The target is an ABC transporter ATP-binding protein from Rhodobacterales.

Target sequence: MISLQINEKSFADQIIFKAFAFSLKRGQRIGLMGPSGVGKTTLMRIIAGLDKNFDGTRHIDGRLAMMFQEPTLIPWLSVRDNLSITARANEAAIQAALCTVGLADKIEAFPDTLSLGQQRRIALVRAWLYPHDCLLLDEPFASLDHDNQAVVREHLQLILQDPSVAAVIVSHNQYELEGLVDEIVDLEYV

Starting binder sequence: SVERRREIIYKKAGERKFPNREEMIKEIAREQVKKMTEGQGIPEEYDELVERAIEFIEEIFSQ

Predicted complex (target, then binder):
């Protein structure tokens, strides 16, 4: 479903990728690890089609939904409206998804009243409710306390029970990926 | 409240000059959808999402 060949990708005169290939089959789940600055977020943006400035080829067969580190909630919309604008999901589906991440009581709240961790959980729900064949998750556990990490993990495990859903999950911590991915790819500096 | 939502939108517009409110709404909607698609993904739905974002803002100002 994903076939990517990067002959070269540079940023600010630094080569990030050279002669790099990435592929993902339908229903396959890959953990992406590596040191800070190695290009994990850059690779995710290239896969998503958000960064087209590279030498190579990109072929995607399916719909991608993504959650990056910044939640990007629309600040003048409630949580409900943030989820409904993209998800096309009915009210019951929105309420059930929020309940799963422990935020059912926040459905009428506005983003400026929410912690970063709450906003990130809402962004994960937004990605899940969006029709998708693959989830792209950039550090979905980052900056969460233990209880919130457990909530997010349980939600991801529920989503990934569907064998047709593929995923790429970026993490700095192999423990966070346990039970969520089939394979771990470690990126190294060029 | 509607007043708070309008205030947030005007704050996003900042000191920029727009020909009219309709053009302000379109530009704010485009900016926010661009940010949101970096968190949500598929570029081919950009125009549809912008249209929906415009509708939400227009409703806020019609109340």

Every structure and outcome here is a model's prediction, and none is a laboratory measurement.

## G41W

What happens when the binder's loop glycine 41 becomes tryptophan?

By the model, G41W is about as likely to bind as the starting sequence, which remains the working design. The glycine only grazes the target's L50, L64 and M66, while the tryptophan rests against M66. The loop apparently has room for a large ring but gains little from it.

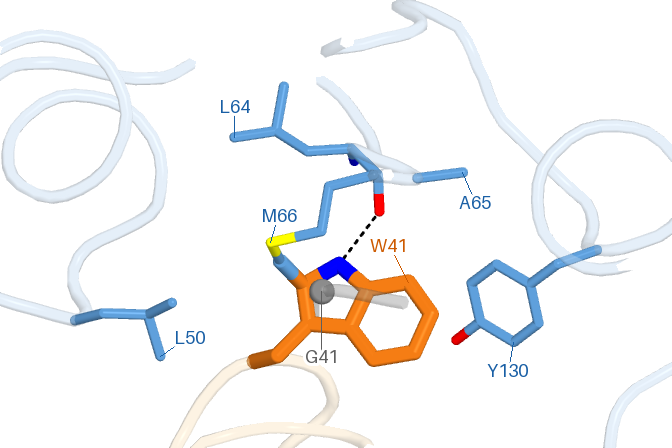
G41W beside target L50, L64, M66 and Y130, with the old side chain gray, the new one orange and target residues blue. Each close-up shows one of several predicted models, with close polar atoms joined by dashes; a bond that most other predictions lack is treated as absent in the text.

## Q32S

How does the swap Q32S, in the binder's second helix, fare?

The mutant is expected to be a stronger binder and becomes the working design. Glutamine lies against target I74 and W76 and hydrogen bonds to the backbone of L73. Serine keeps the I74 and W76 contacts but hydrogen bonds to W76 instead. Binder A53 also meets W76, and binder K35 forms a salt bridge with target E70. The shorter side chain may let the helix settle closer.

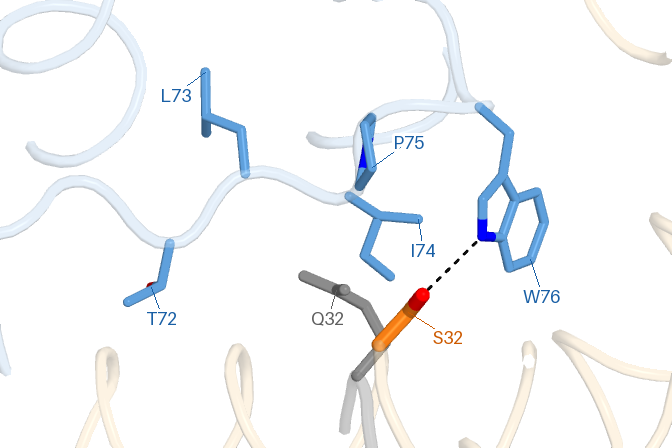
Q32S with target L73, I74 and W76.

## S32N

Can asparagine stand in for that serine?

S32N is less likely to bind, by the model, so serine stays. Serine's fit against target I74 and W76 gives way to a complex the model cannot place reliably. An amide branching so near the backbone may be awkward here, though no dependable contacts show it.

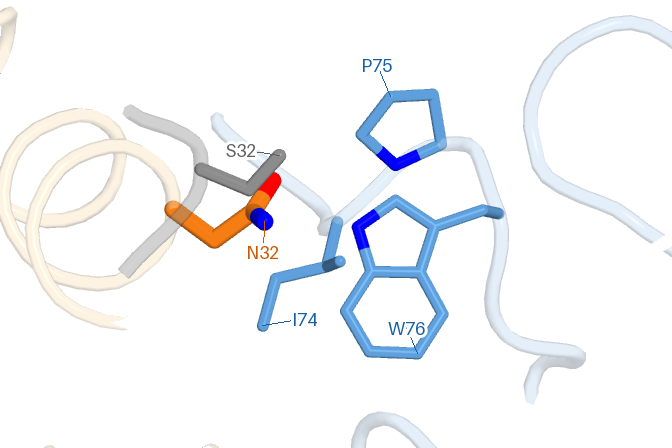
S32N with target I74, P75 and W76.

## V33W

What does V33W do, one residue along the second helix?

It is expected to make a much weaker binder and is dropped. Valine only brushes target I74, and with tryptophan the model finds no trustworthy binding arrangement. The bulky ring may disturb the binder's fold or its approach to the target.

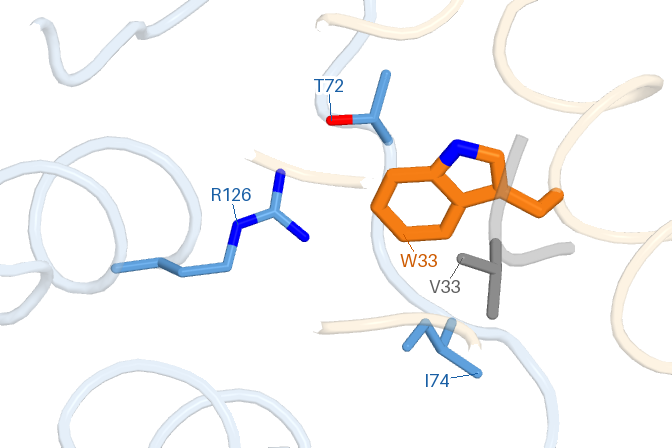
V33W with target T72, I74 and R126.

## G39S

Near the end of the second helix, what comes of G39S?

The predicted chance of binding hardly moves, and glycine is kept. Glycine sits loosely by target M66, M67, F68 and T72. Serine contacts T72 and hydrogen bonds to both it and the backbone of E70, but binder K35 loses its salt bridge to E70. These changes may cancel.

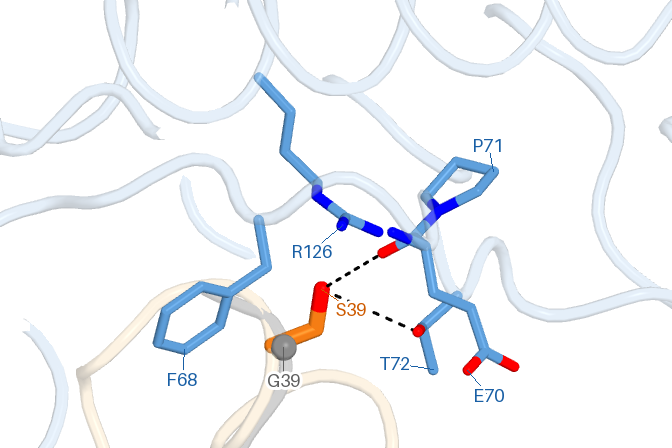
G39S with target F68, E70 and T72.

## G41N

How does the loop respond to G41N?

This mutant is expected to be a weaker binder and is set aside. Like glycine, asparagine makes only glancing contact, in its case with target A48, M66 and Y130. Binder Q40 loses its backbone hydrogen bond to target M66, and the bridge from binder K35 to target E70 goes too. Since tryptophan is tolerated, the likelier trouble is a polar group on a largely nonpolar patch, or a shifted loop.

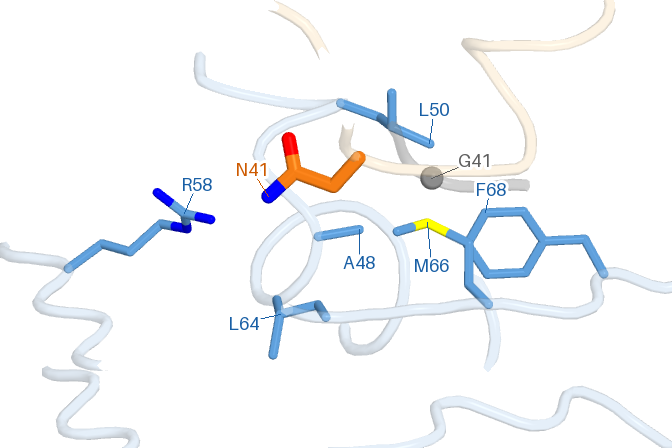
G41N with target A48, L50, L64 and M66.

## Q40M

What if Q40, at the end of the second helix, becomes methionine?

Q40M is more likely to bind, by the model, and joins Q32S in the working design. Both residues make a backbone hydrogen bond with target M66 and lie against R126. Methionine gives up glutamine's hydrogen bond to R126 but also reaches T86 and Y130. Nonpolar packing seems to be worth more here than that polar bond.

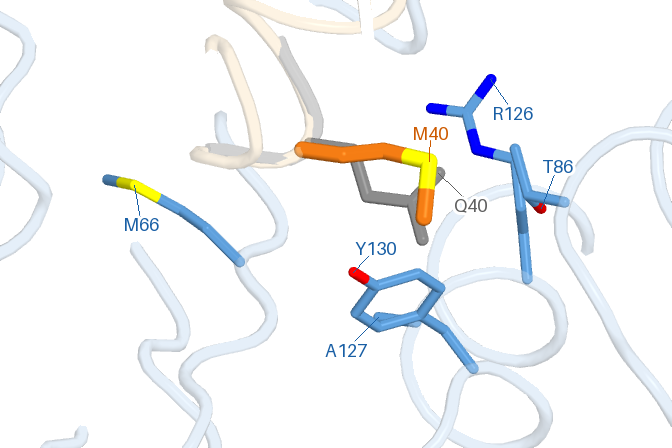
Q40M with target M66, T86, R126 and Y130.

## I42A

What is the effect of I42A in the binder's loop?

A weaker binder is expected, so isoleucine remains. Alanine still touches target Y130, as isoleucine does, but binder P43 comes away from target L50. The larger side chain probably covers more surface and helps position the loop.

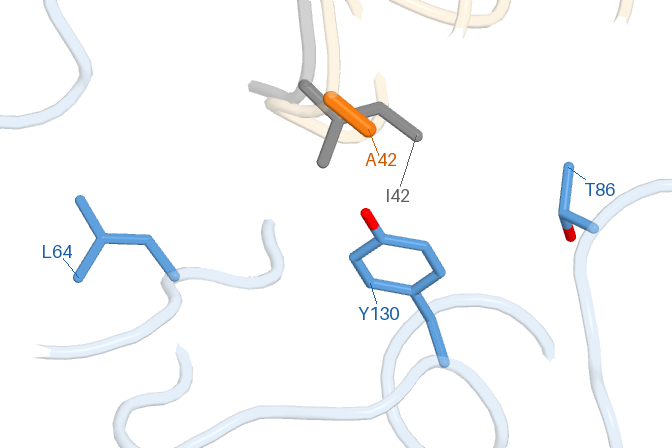
I42A with target L64, T86 and Y130.

## I42M

And how does methionine do at the same position?

The model makes I42M far less likely to bind, and it is discarded. Contact with target Y130 persists, and binder R52 gains a hydrogen bond to the backbone of target S84. However, binder M40 leaves Y130 and binder E38 leaves target L50. Taken with alanine, this suggests that isoleucine's branched shape matters beyond its nonpolar character.

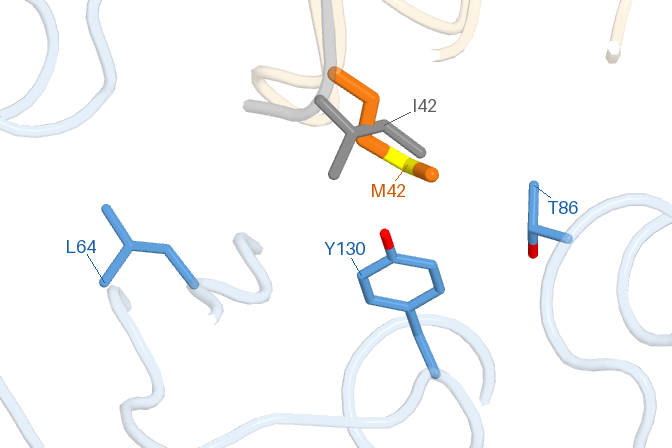
I42M with target L64, T86 and Y130.

## G39T

What does threonine bring in place of G39?

G39T is expected to bind about as well as the working design, which is unchanged. Where glycine makes only light contact, threonine sits against target F68 and T72 and hydrogen bonds to T72. Meanwhile, binder R4 and I8 lose contact with target F110, and binder R5 loses its salt bridge to target D81. Those distant losses may offset the local gain.

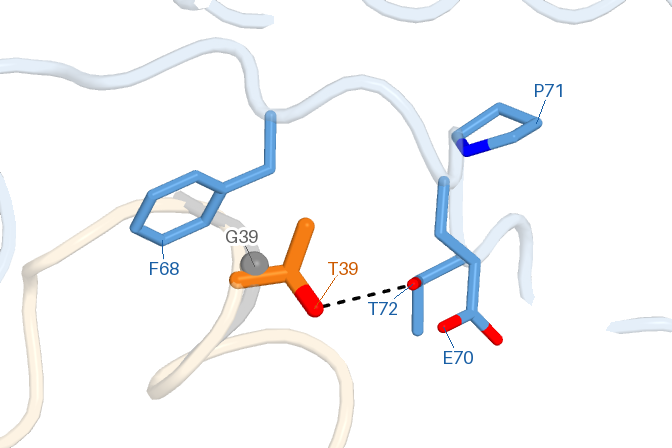
G39T with target F68, E70 and T72.

## R4E

What follows from R4E, a charge reversal in the first helix?

By the model, binding is about as likely as before, and arginine is retained. Arginine lies on target F110 and forms a salt bridge with D112, whereas glutamate holds no lasting contact. That bridge appears dispensable, perhaps because water competes for charges at the edge of an interface.

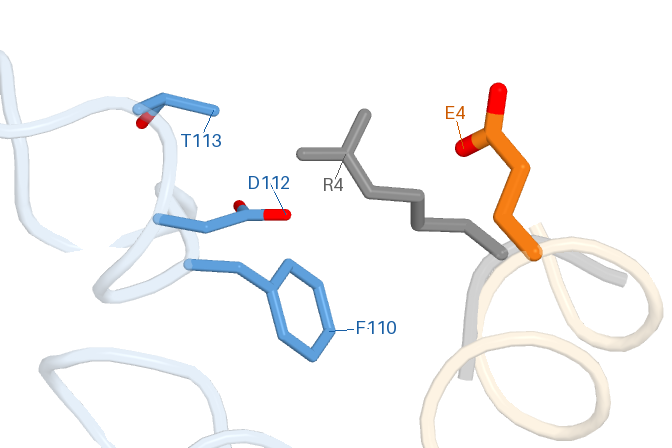
R4E with target F110, D112 and T113.

## G39R

How does a long, charged residue fare in G39R?

The mutant is expected to be a weaker binder and is not kept. Arginine replaces glycine's faint contacts with packing against target F68 and T72 and a salt bridge to E70. These contacts do not explain the decline. With serine and threonine tolerated, the cost may lie in confining a long, charged side chain.

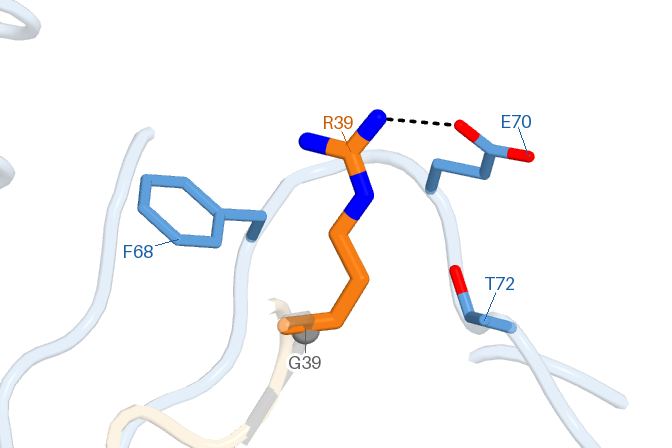
G39R with target F68, E70 and T72.

## I28R

What happens with I28R in the second helix?

Binding becomes much less likely, by the model, so isoleucine stays. Isoleucine presses against target W76, which arginine scarcely reaches, and binder I8 loses contact with target F110. A charge probably disrupts the nonpolar cluster around the tryptophan.

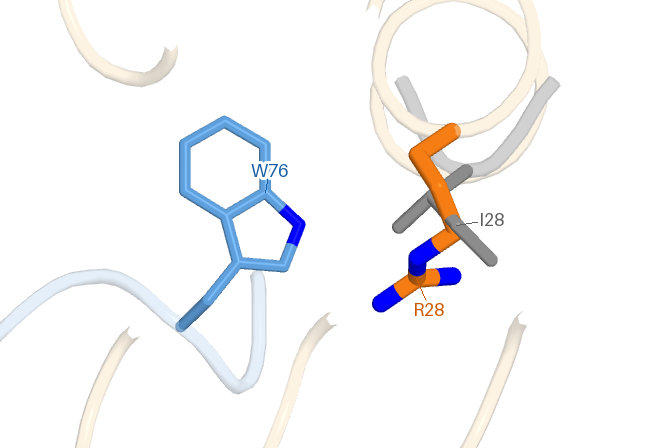
I28R with target W76.

## S1N

Does S1N, at the binder's N-terminus, change anything?

The expected binding strength is essentially the same, and the swap is left out. Serine just skims target F110, and asparagine has no consistent partner. This end of the chain seems to contribute little.

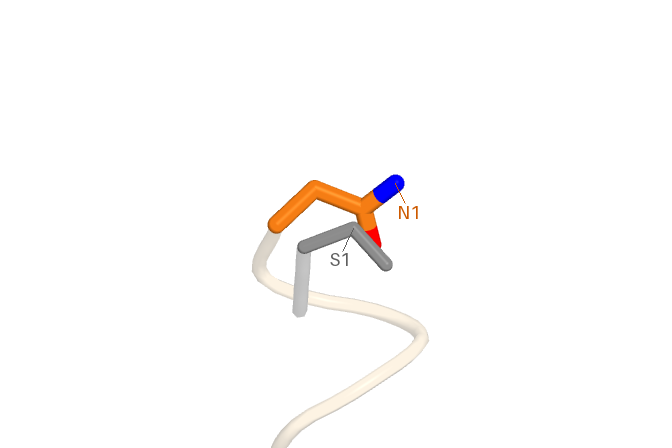
S1N, with no target residue close enough to be drawn.

## A29L

What results from enlarging A29, in the second helix, to leucine?

A29L is expected to be a weaker binder, and alanine is kept. Leucine turns alanine's slight touch on target W76 into real packing, and binder K12 meets target P75. Yet binder I28 loses W76 and binder R52 stops packing against target I85. The added bulk may displace neighbours from positions that serve better.

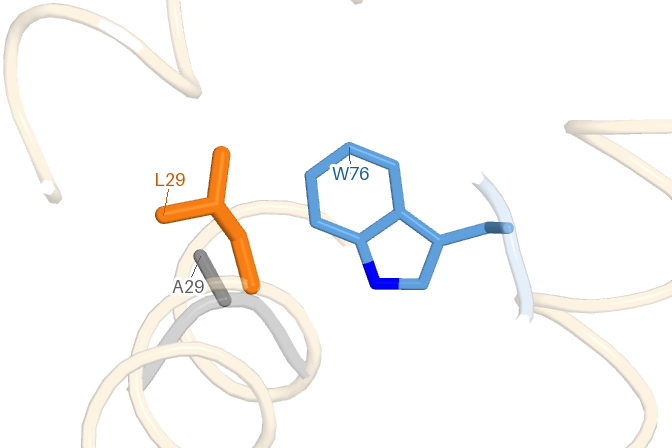
A29L with target W76.

## V33R

How does position 33 take to arginine?

V33R is far less likely to bind, by the model, and valine remains. Valine's light contact with target I74 is replaced by a complex too uncertain to interpret. Tryptophan and arginine differ in chemistry but are both large, so limited space is a reasonable inference.

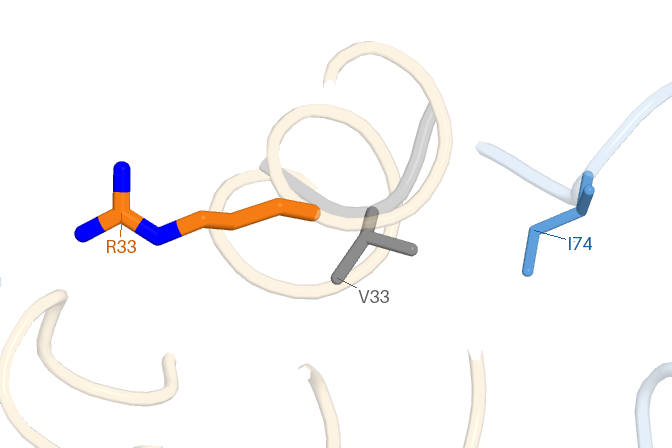
V33R with target I74.

## K12L

What does K12L do in the first helix?

It is expected to give a stronger binder and enters the working design. By now lysine has no stable target contact, while leucine nestles against target P75. Binder A29, F56 and I60 also gain contact with target W76. In exchange, binder I28 leaves W76, binder L49 leaves target I85, and binder E45 loses a hydrogen bond to target Y130. Leucine plausibly completes a nonpolar rim around the target's proline and tryptophan.

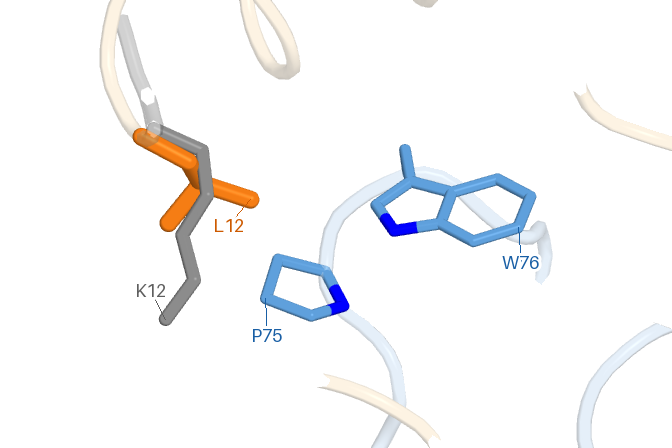
K12L with target P75 and W76.

## S32N with L12 present

How does S32N fare now that the working design carries M40 and L12?

The model again finds it less likely to bind, so serine is retained. Serine packs against target I74 and W76 and hydrogen bonds to W76, but asparagine only grazes P75 and W76. Binder A29 also loses W76, although binder L49 regains target I85. This supports the idea that the site suits a small hydroxyl better than an amide.

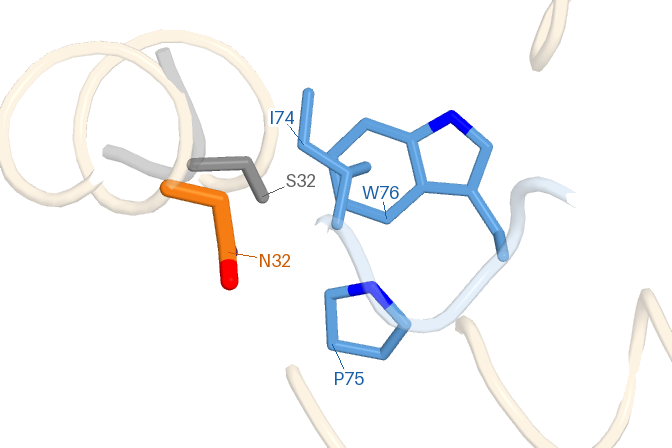
S32N with target I74, P75 and W76.

## What the target wants

The best design is K12L/Q32S/Q40M. It has a confidently predicted interface and is expected to be a much stronger binder than the start.

Final binder sequence: SVERRREIIYKLAGERKFPNREEMIKEIARESVKKMTEGMGIPEEYDELVERAIEFIEEIFSQ

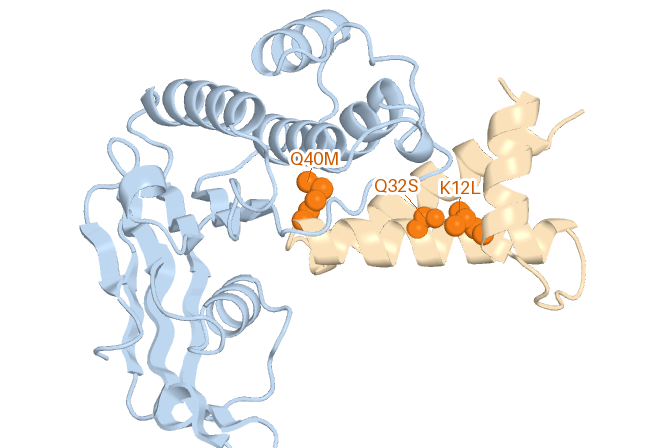
The whole final complex, with the target pale blue, the binder pale orange and the side chains that differ from the start as orange spheres.

The predictions favor a close, mostly nonpolar fit around the target's I74, P75 and W76. Binder I8, I9, A29, F56, I57 and I60 surround W76, with leucine at 12 against P75 and a small serine at 32 hydrogen bonding to W76. They also favor isoleucine over arginine at 28, alanine over leucine at 29, and valine over large residues at 33.

At the patch formed by target T86, R126 and Y130, the model prefers methionine at binder position 40, with its backbone bonded to target M66, and branched isoleucine at 42. Binder M36 and L49 add packing against T86.

Extra polar contacts bring no predicted gain at binder position 39, and the salt bridge from position 4 appears optional. Beyond the bulky or charged swaps near target I74 and W76, the predictions advise against asparagine at binder positions 32 and 41, arginine at 39, and alanine or methionine at 42.